Scientist: How does a small binder grip helices on which greasy side chains lie among charged and polar ones? That is the problem posed by prefoldin subunit 1 from Hypocreales.

The target sequence is: MSISNEALQKLALEIESQAIAAQQQIGMVRTQIAAKQREQRLLRLTIGEVQSFSSNSVVYEGVGKMFVSLPPNTLHEKLQRQMQDLEGDVDRLNQRLLYLETTHKNSREHIDQILRTR

The 64-residue minibinder starts as: SEELEKILKSIFKSFQKEFEEFEKFDADDADDDGDGDGDGDSELLSFFAELIEELQEILEEILS

Predicted complex (target, then binder):
């Protein structure tokens, strides 16, 4: 039994630094998720506008200062793939958020355990 | 004491598991967002590595 109270206090302070870093990352990831969800909402509105055009309509997409006619089903498929990509991005960010929240929770529990024991 | 040793071993194993999870996630994340992921994850991985090493040293002292 040679562990000093100073070593335990140092360990607790270092774990607290980890908890602070995790908390900062949680804030950043939540901001990223909100931004992606806003993109999804805007994309849903765009998909709805495209769907209100019948398959007989011609839809143009801007490419620089040129306009290219796209078939409505091709544009719809492009927008659906973009939505799938955004959904994947959000899923990945949510998984990262889960790991960060778990790390923050564990760090606080470890600090409590160390301080209660000494 | 045995209580302190048990607690420190539990914390050591917890950090090892968390470190492994973040290493796997960071490798998979290389080309998705690209936004600020290197700095934040690198700092956490550094904290895990240092804590794991420090806990290993403390546990070796207790067992000696």
């Amino acid at each position: 039994m040679s562990i000093s109270n100073e070593a335990l206090q140092k360990l607790a302070l270092e774990i607290e630094s980890q908890a602070i870093a995790a908390q900062q990352q949680i804030g950043m990831v939540r901001t990223q998720i909100a931004a992606k969800q806003r993109e999804q909402r805007l994309l849903r509105l765009t998909i709805g506008e495209v769907q209100s055009f019948s398959s007989n309509s011609v839809v143009y997409e801007g490419v620089g200062k040129m306009f290219v006619s796209l078939p409505p089903n091709t544009l719809h498929e492009k927008l659906q793939r973009q939505m799938q990509d955004l959904e994947g991005d959000v899923d990945r960010l949510n998984q990262r958020l889960l790991y960060l929240e778990t790390t923050h929770k564990n760090s606080r529990e470890h600090i409590d355990q160390i301080l209660r024991t000494r | 004491s045995e209580e302190l040793e048990k607690i420190l071993k539990s914390i050591f194993k917890s950090f090892q598991k968390e470190f492994e999870e973040f290493e796997k996630f960071d490798a998979d994340d290389a080309d998705d967002d690209g936004d600020g992921d290197g700095d934040g994850d690198s700092e956490l991985l550094s904290f895990f590595a240092e804590l794991i090493e420090e806990l290993q040293e403390i546990l070796e002292e207790i067992l000696s």

Colleague: The structures and binding effects are all computed, and none has been tested experimentally. Two binder helices lie against the target. On the first, I11 and F15 meet target H110, E18 hydrogen-bonds to target T103 and N106, and F22 and F25 rest on target Y99. The second runs along the target's N-terminal helix.

Scientist: What happens with the binder mutations L4->I + I11->M + E18->S + F48->Y?

Colleague: The design ranks far lower. Originally, L4 touches target L8 and T117, I11 touches target H110 and I114, and F48 touches target Q18 and T103. Serine may be too short to replace E18's hydrogen bonds, but the variant has no reliable placement, and no single mutation can be blamed.

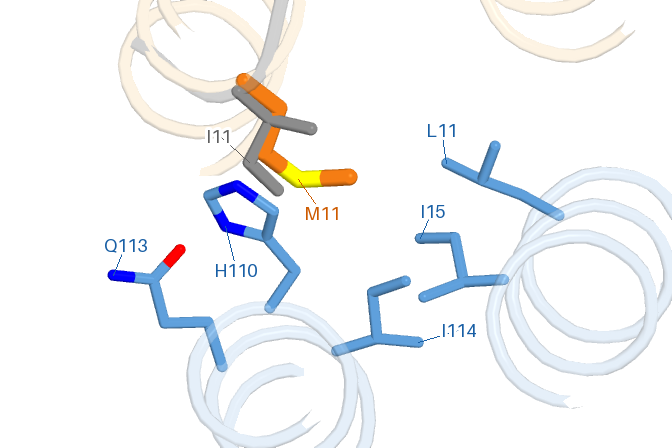
I11->M near target H110 and I114, with the old side chain gray, the new one orange and target residues blue. The close-ups each come from a single predicted structure, whose polar contacts are dashed; the discussion ignores those that don't recur across predictions.

Scientist: And L44->M, on the second helix?

Colleague: The predicted effect is positive. Leucine contacts target A21 and A22, while methionine keeps both and reaches target Q25 and L100. Its longer, flexible chain probably fills the space between the target helices better. This becomes the working design.

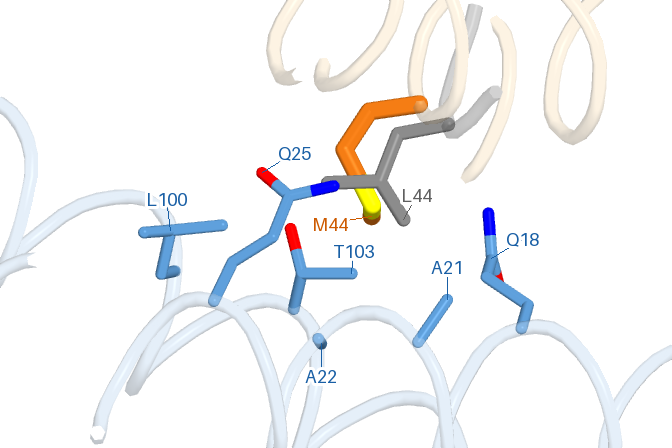
L44->M among target A21, A22, Q25 and L100.

Scientist: What about adding G36->E + E54->M + I58->L + E61->I?

Colleague: That brings a predicted gain. Binder E54 sits near the like charge of target E14, whereas M54 lies against target K10, L11 and E14. Trading repulsion for packing plausibly helps, though that mutation is not isolated. Position 58 still touches target I3, I61 only grazes the target's N-terminus, and loop position 36 has no lasting contact either way. All four join the working design.

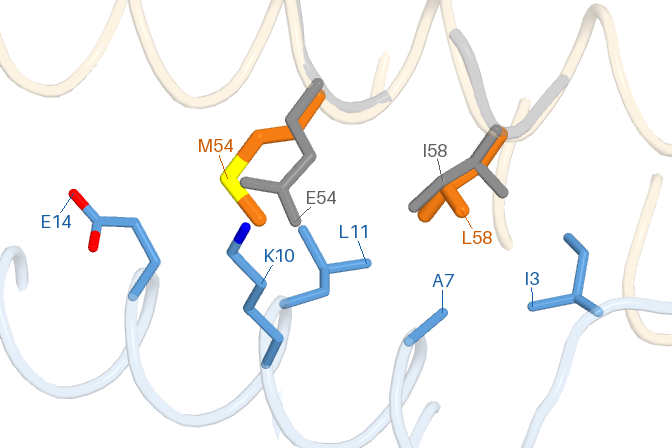
E54->M and I58->L beside target I3, K10, L11 and E14.

Scientist: Does reversing a charge with E21->K matter?

Colleague: The ranking is essentially unchanged. Both side chains lean on target Y99, suggesting that their hydrocarbon stems matter more than their charges. The working design keeps E21.

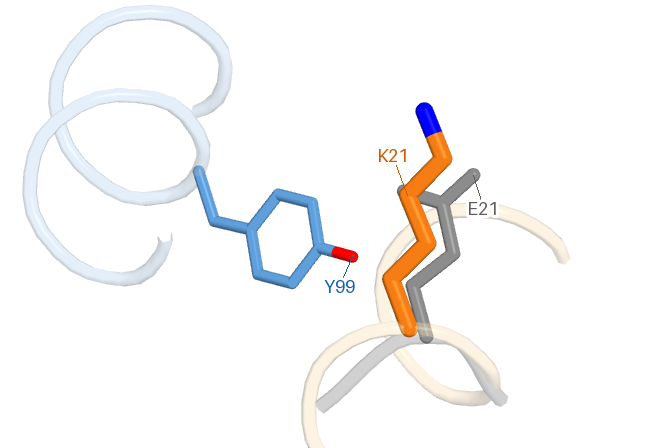
E21->K next to target Y99.

Scientist: How does F15->Y fare?

Colleague: The predicted effect is neutral. Tyrosine preserves the packing on target I15 and H110 and adds hydrogen bonds to target Q18 and S107. These may merely repay the cost of taking its hydroxyl out of water. F15 stays.

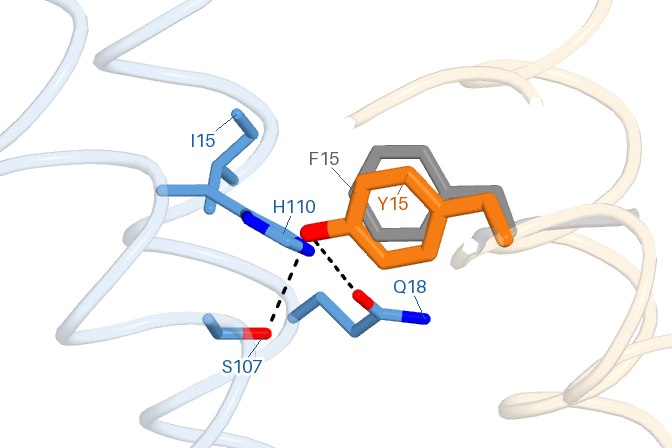
F15->Y with target I15, Q18, S107 and H110.

Scientist: Take E18->M + E21->T + F47->V + M54->Q.

Colleague: There is a large predicted loss, and the binding geometry becomes uncertain. Methionine cannot reproduce E18's hydrogen bonds, and valine is much smaller than F47, which spans target E14, S17, Q18 and A21. Binder contacts with target Y99 and L11, from positions 21 and 54, are also at stake, so the cause remains open.

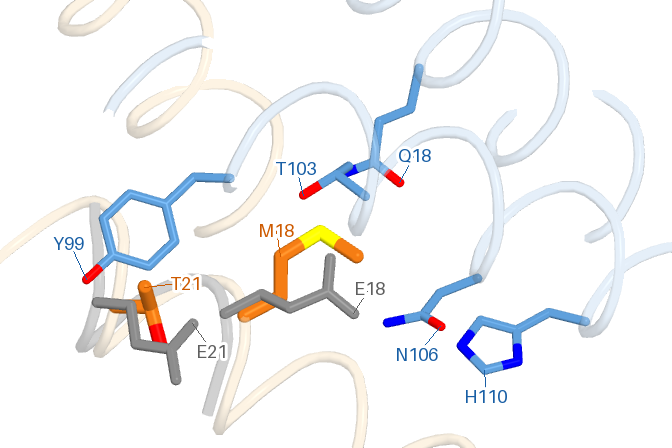
E18->M and E21->T near target Y99, T103 and N106, with the variant overlaid on the working design's pose.

Scientist: What does F22->I do?

Colleague: It ranks about level. Phenylalanine touches target Y99 and L100, but isoleucine retains only Y99. Some packing disappears elsewhere, while binder D41 gains a hydrogen bond to that tyrosine, perhaps compensating. The working design retains F22.

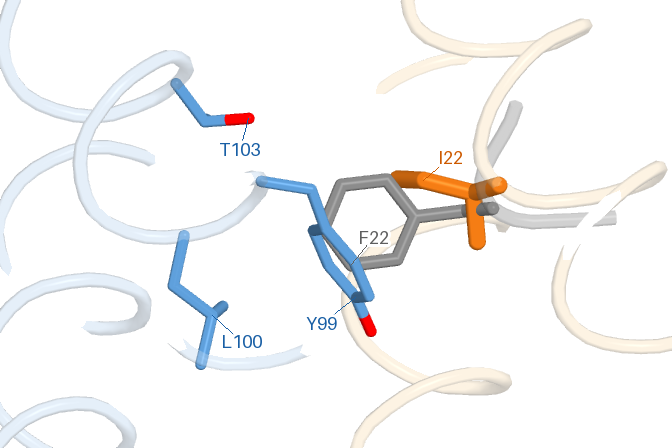
F22->I beside target Y99 and L100.

Scientist: And a bulky residue, with D29->W?

Colleague: Neither a gain nor a loss is predicted. Binder D29 pairs with target R96 in the starting design but has no persistent partner in the working design. Tryptophan lies against target R92, a contact that may be too peripheral to matter. It is not kept.

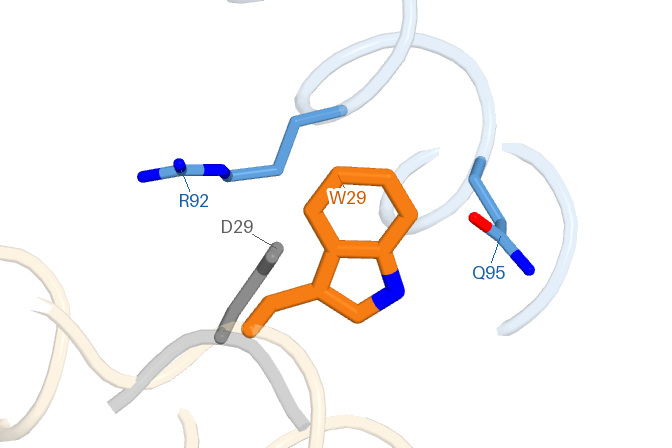
D29->W near target R92 and Q95.

Scientist: What about E18->K alone?

Colleague: The predicted effect is strongly negative. Glutamate both packs against and hydrogen-bonds to target T103 and N106, and with lysine no dependable pose emerges. Lysine reverses the charge and cannot accept hydrogen bonds, so this polar patch appears to need what the carboxylate supplies.

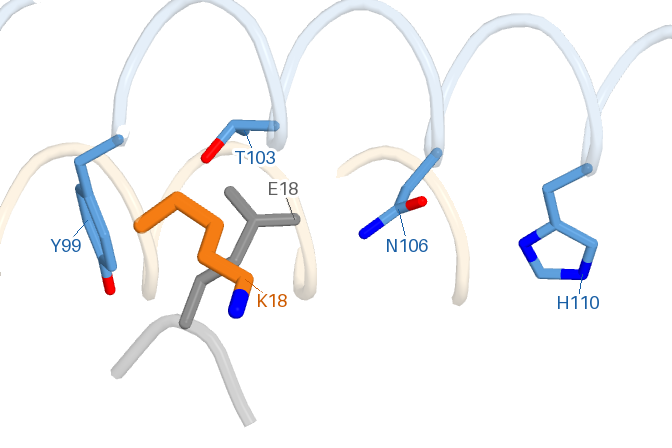
E18->K near target T103, N106 and H110.

Scientist: How about G40->A?

Colleague: The ranking holds steady. The binder's backbone hydrogen bond to target Q25 survives, and the new methyl touches that same glutamine. There seems to be room for it but little reward, and glycine remains.

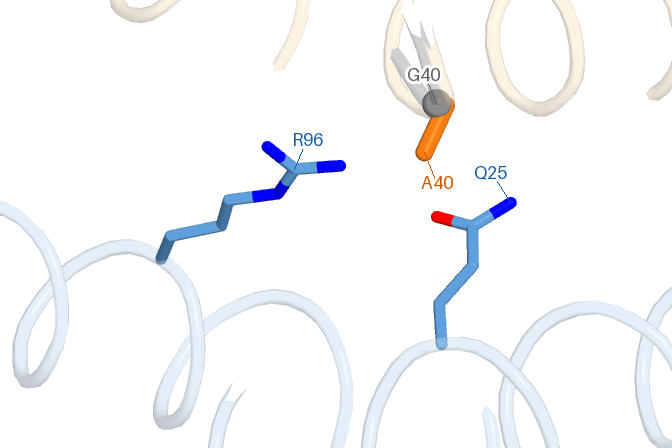
G40->A beside target Q25 and R96.

Scientist: Consider E21->A + F22->I + F47->L + F48->A.

Colleague: This design ranks lower. Binder A21 still touches target Y99, but I22 leaves Y99 and L100. L47 keeps only target S17 and Q18, and A48 loses target T103 and hardly reaches Q18. Hydrogen bonds from binder E18 to target T103 and binder G40 to target Q25 also vanish. F22->I alone is tolerated, so the loss probably reflects the other mutations or their combined shrinkage.

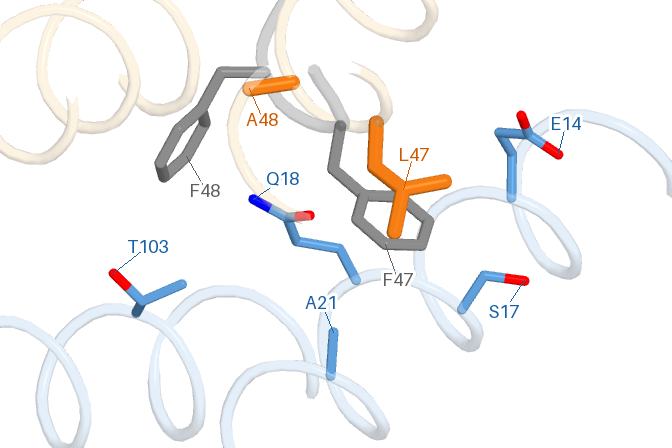
F47->L and F48->A facing target S17, Q18, A21 and T103.

Scientist: What comes of E43->A + F48->M + I61->L + I62->V?

Colleague: A large predicted loss. Alanine removes E43's hydrogen bond to target Q25, and the bonds from binder G40 to Q25 and binder E18 to target T103 go too. M48 still meets target Q18 and T103, V62 still meets target I3, and position 61 remains marginal. A weakened polar network is a plausible explanation, without singling out a mutation.

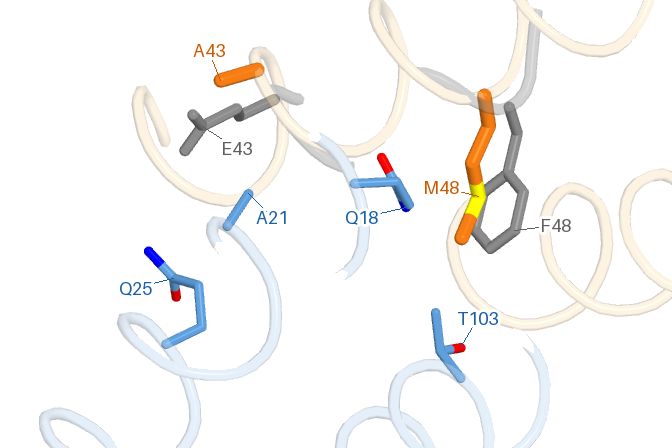
F48->M and E43->A near target Q18, Q25 and T103.

Scientist: And L8->H + E21->M + F22->L + E50->D?

Colleague: It ranks much lower, with no trustworthy pose. In the working design, binder L8 skims target I3 and L11, E21 and F22 rest on target Y99, and E50 lies against target E14. Histidine brings polarity to a greasy spot and aspartate keeps the like charge, but the contacts do not settle the cause.

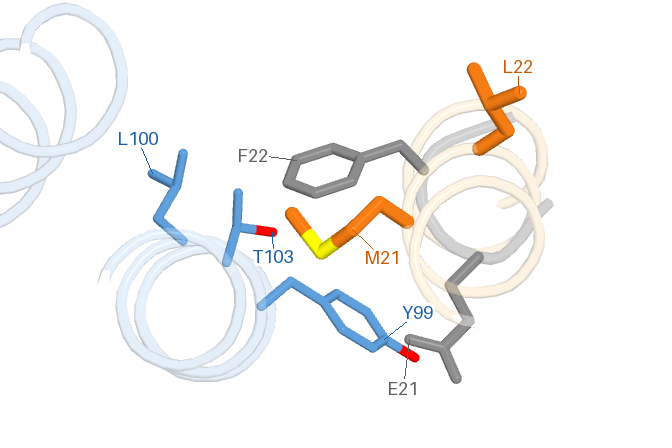
F22->L and E21->M near target Y99 and L100, superimposed on the working design's pose.

Scientist: Where does E50->K + L51->Q + L55->M + I61->W land?

Colleague: Far lower in the ranking, and its placement is unresolved. Lysine could in principle complement target E14. However, binder L51 packs against target E14, I15 and Q18, and binder L55 against target L11. Polar glutamine may disturb that hydrophobic seam, though the other mutations, including the bulky tryptophan, could contribute.

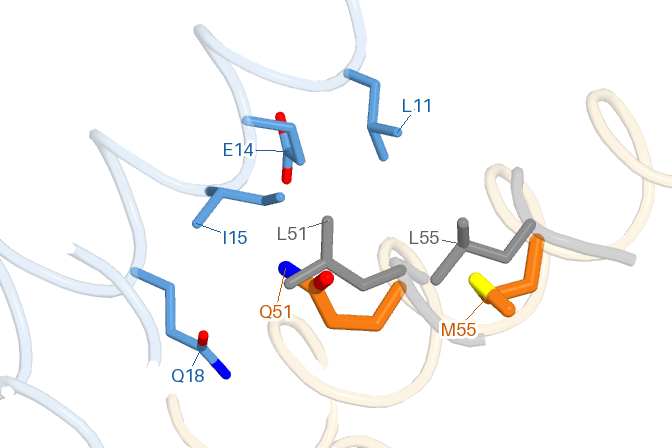
L51->Q and L55->M by target L11, E14, I15 and Q18, shown in the working design's pose.

Scientist: What about I61->L by itself?

Colleague: The prediction shows no real change. Isoleucine only brushes target M1, S2 and I3, and leucine makes no lasting contact, so little seems to depend on this position. I61 stays.

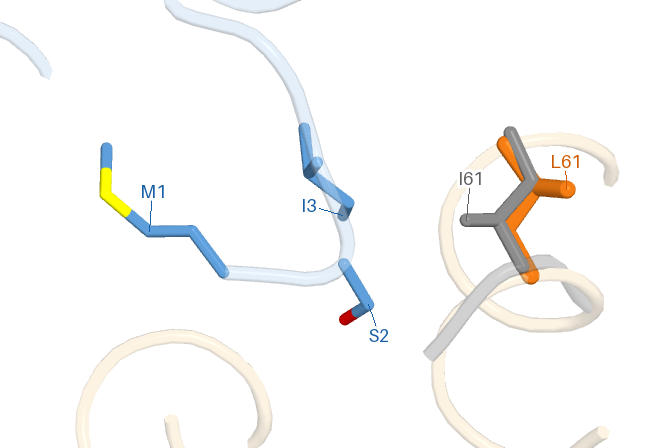
I61->L near target M1, S2 and I3.

Scientist: And I11->E + E18->P + M44->L + I62->M?

Colleague: The predicted effect is sharply negative, and no convincing complex forms. Glutamate puts a charge where I11 meets target H110 and I114. Proline removes E18's hydrogen bonds and tends to break helices. Leucine undoes the earlier gain at 44, and methionine alters the contact with target I3. Several of these could be responsible.

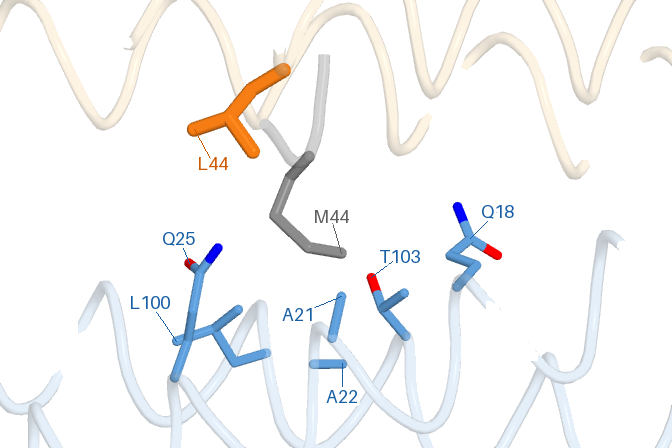
M44->L near target A21, A22, Q25 and L100, with the variant placed on the working design's pose.

Scientist: Which design comes out best overall?

Colleague: The one carrying G36->E + L44->M + E54->M + I58->L + E61->I. It ranks higher than the start, and its interface is predicted with confidence.

Its sequence is: SEELEKILKSIFKSFQKEFEEFEKFDADDADDDGDEDGDGDSEMLSFFAELIEMLQELLEIILS

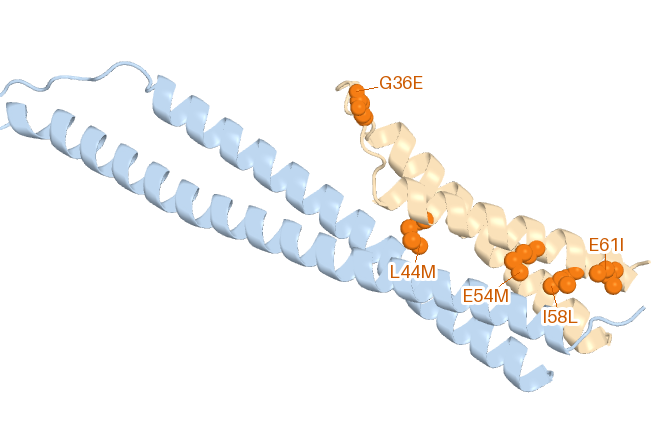
The final complex, with the target pale blue, the binder pale orange and side chains that differ from the start as orange spheres.

Scientist: So what does this target want from a binder?

Colleague: The predictions favor a hydrophobic face with well-placed polar partners. The clearest evidence supports glutamate at binder 18, bonding to target T103 and N106, and methionine at 44, reaching from target A21 to L100.

Grouped mutations suggest, less firmly, keeping phenylalanines at 47 and 48 around target Q18, nonpolar side chains at 11, 51, 54 and 55, and hydrogen bonds from binder 40 and 43 to target Q25. Binder positions 15, 21, 22, 29, 40 and 61 each tolerate the single substitution examined, without predicted benefit.

The predictions argue against lysine at 18 and, more tentatively, against shrinking several aromatics together, putting polar groups into the hydrophobic seam, or leaving an acid at 54 beside target E14.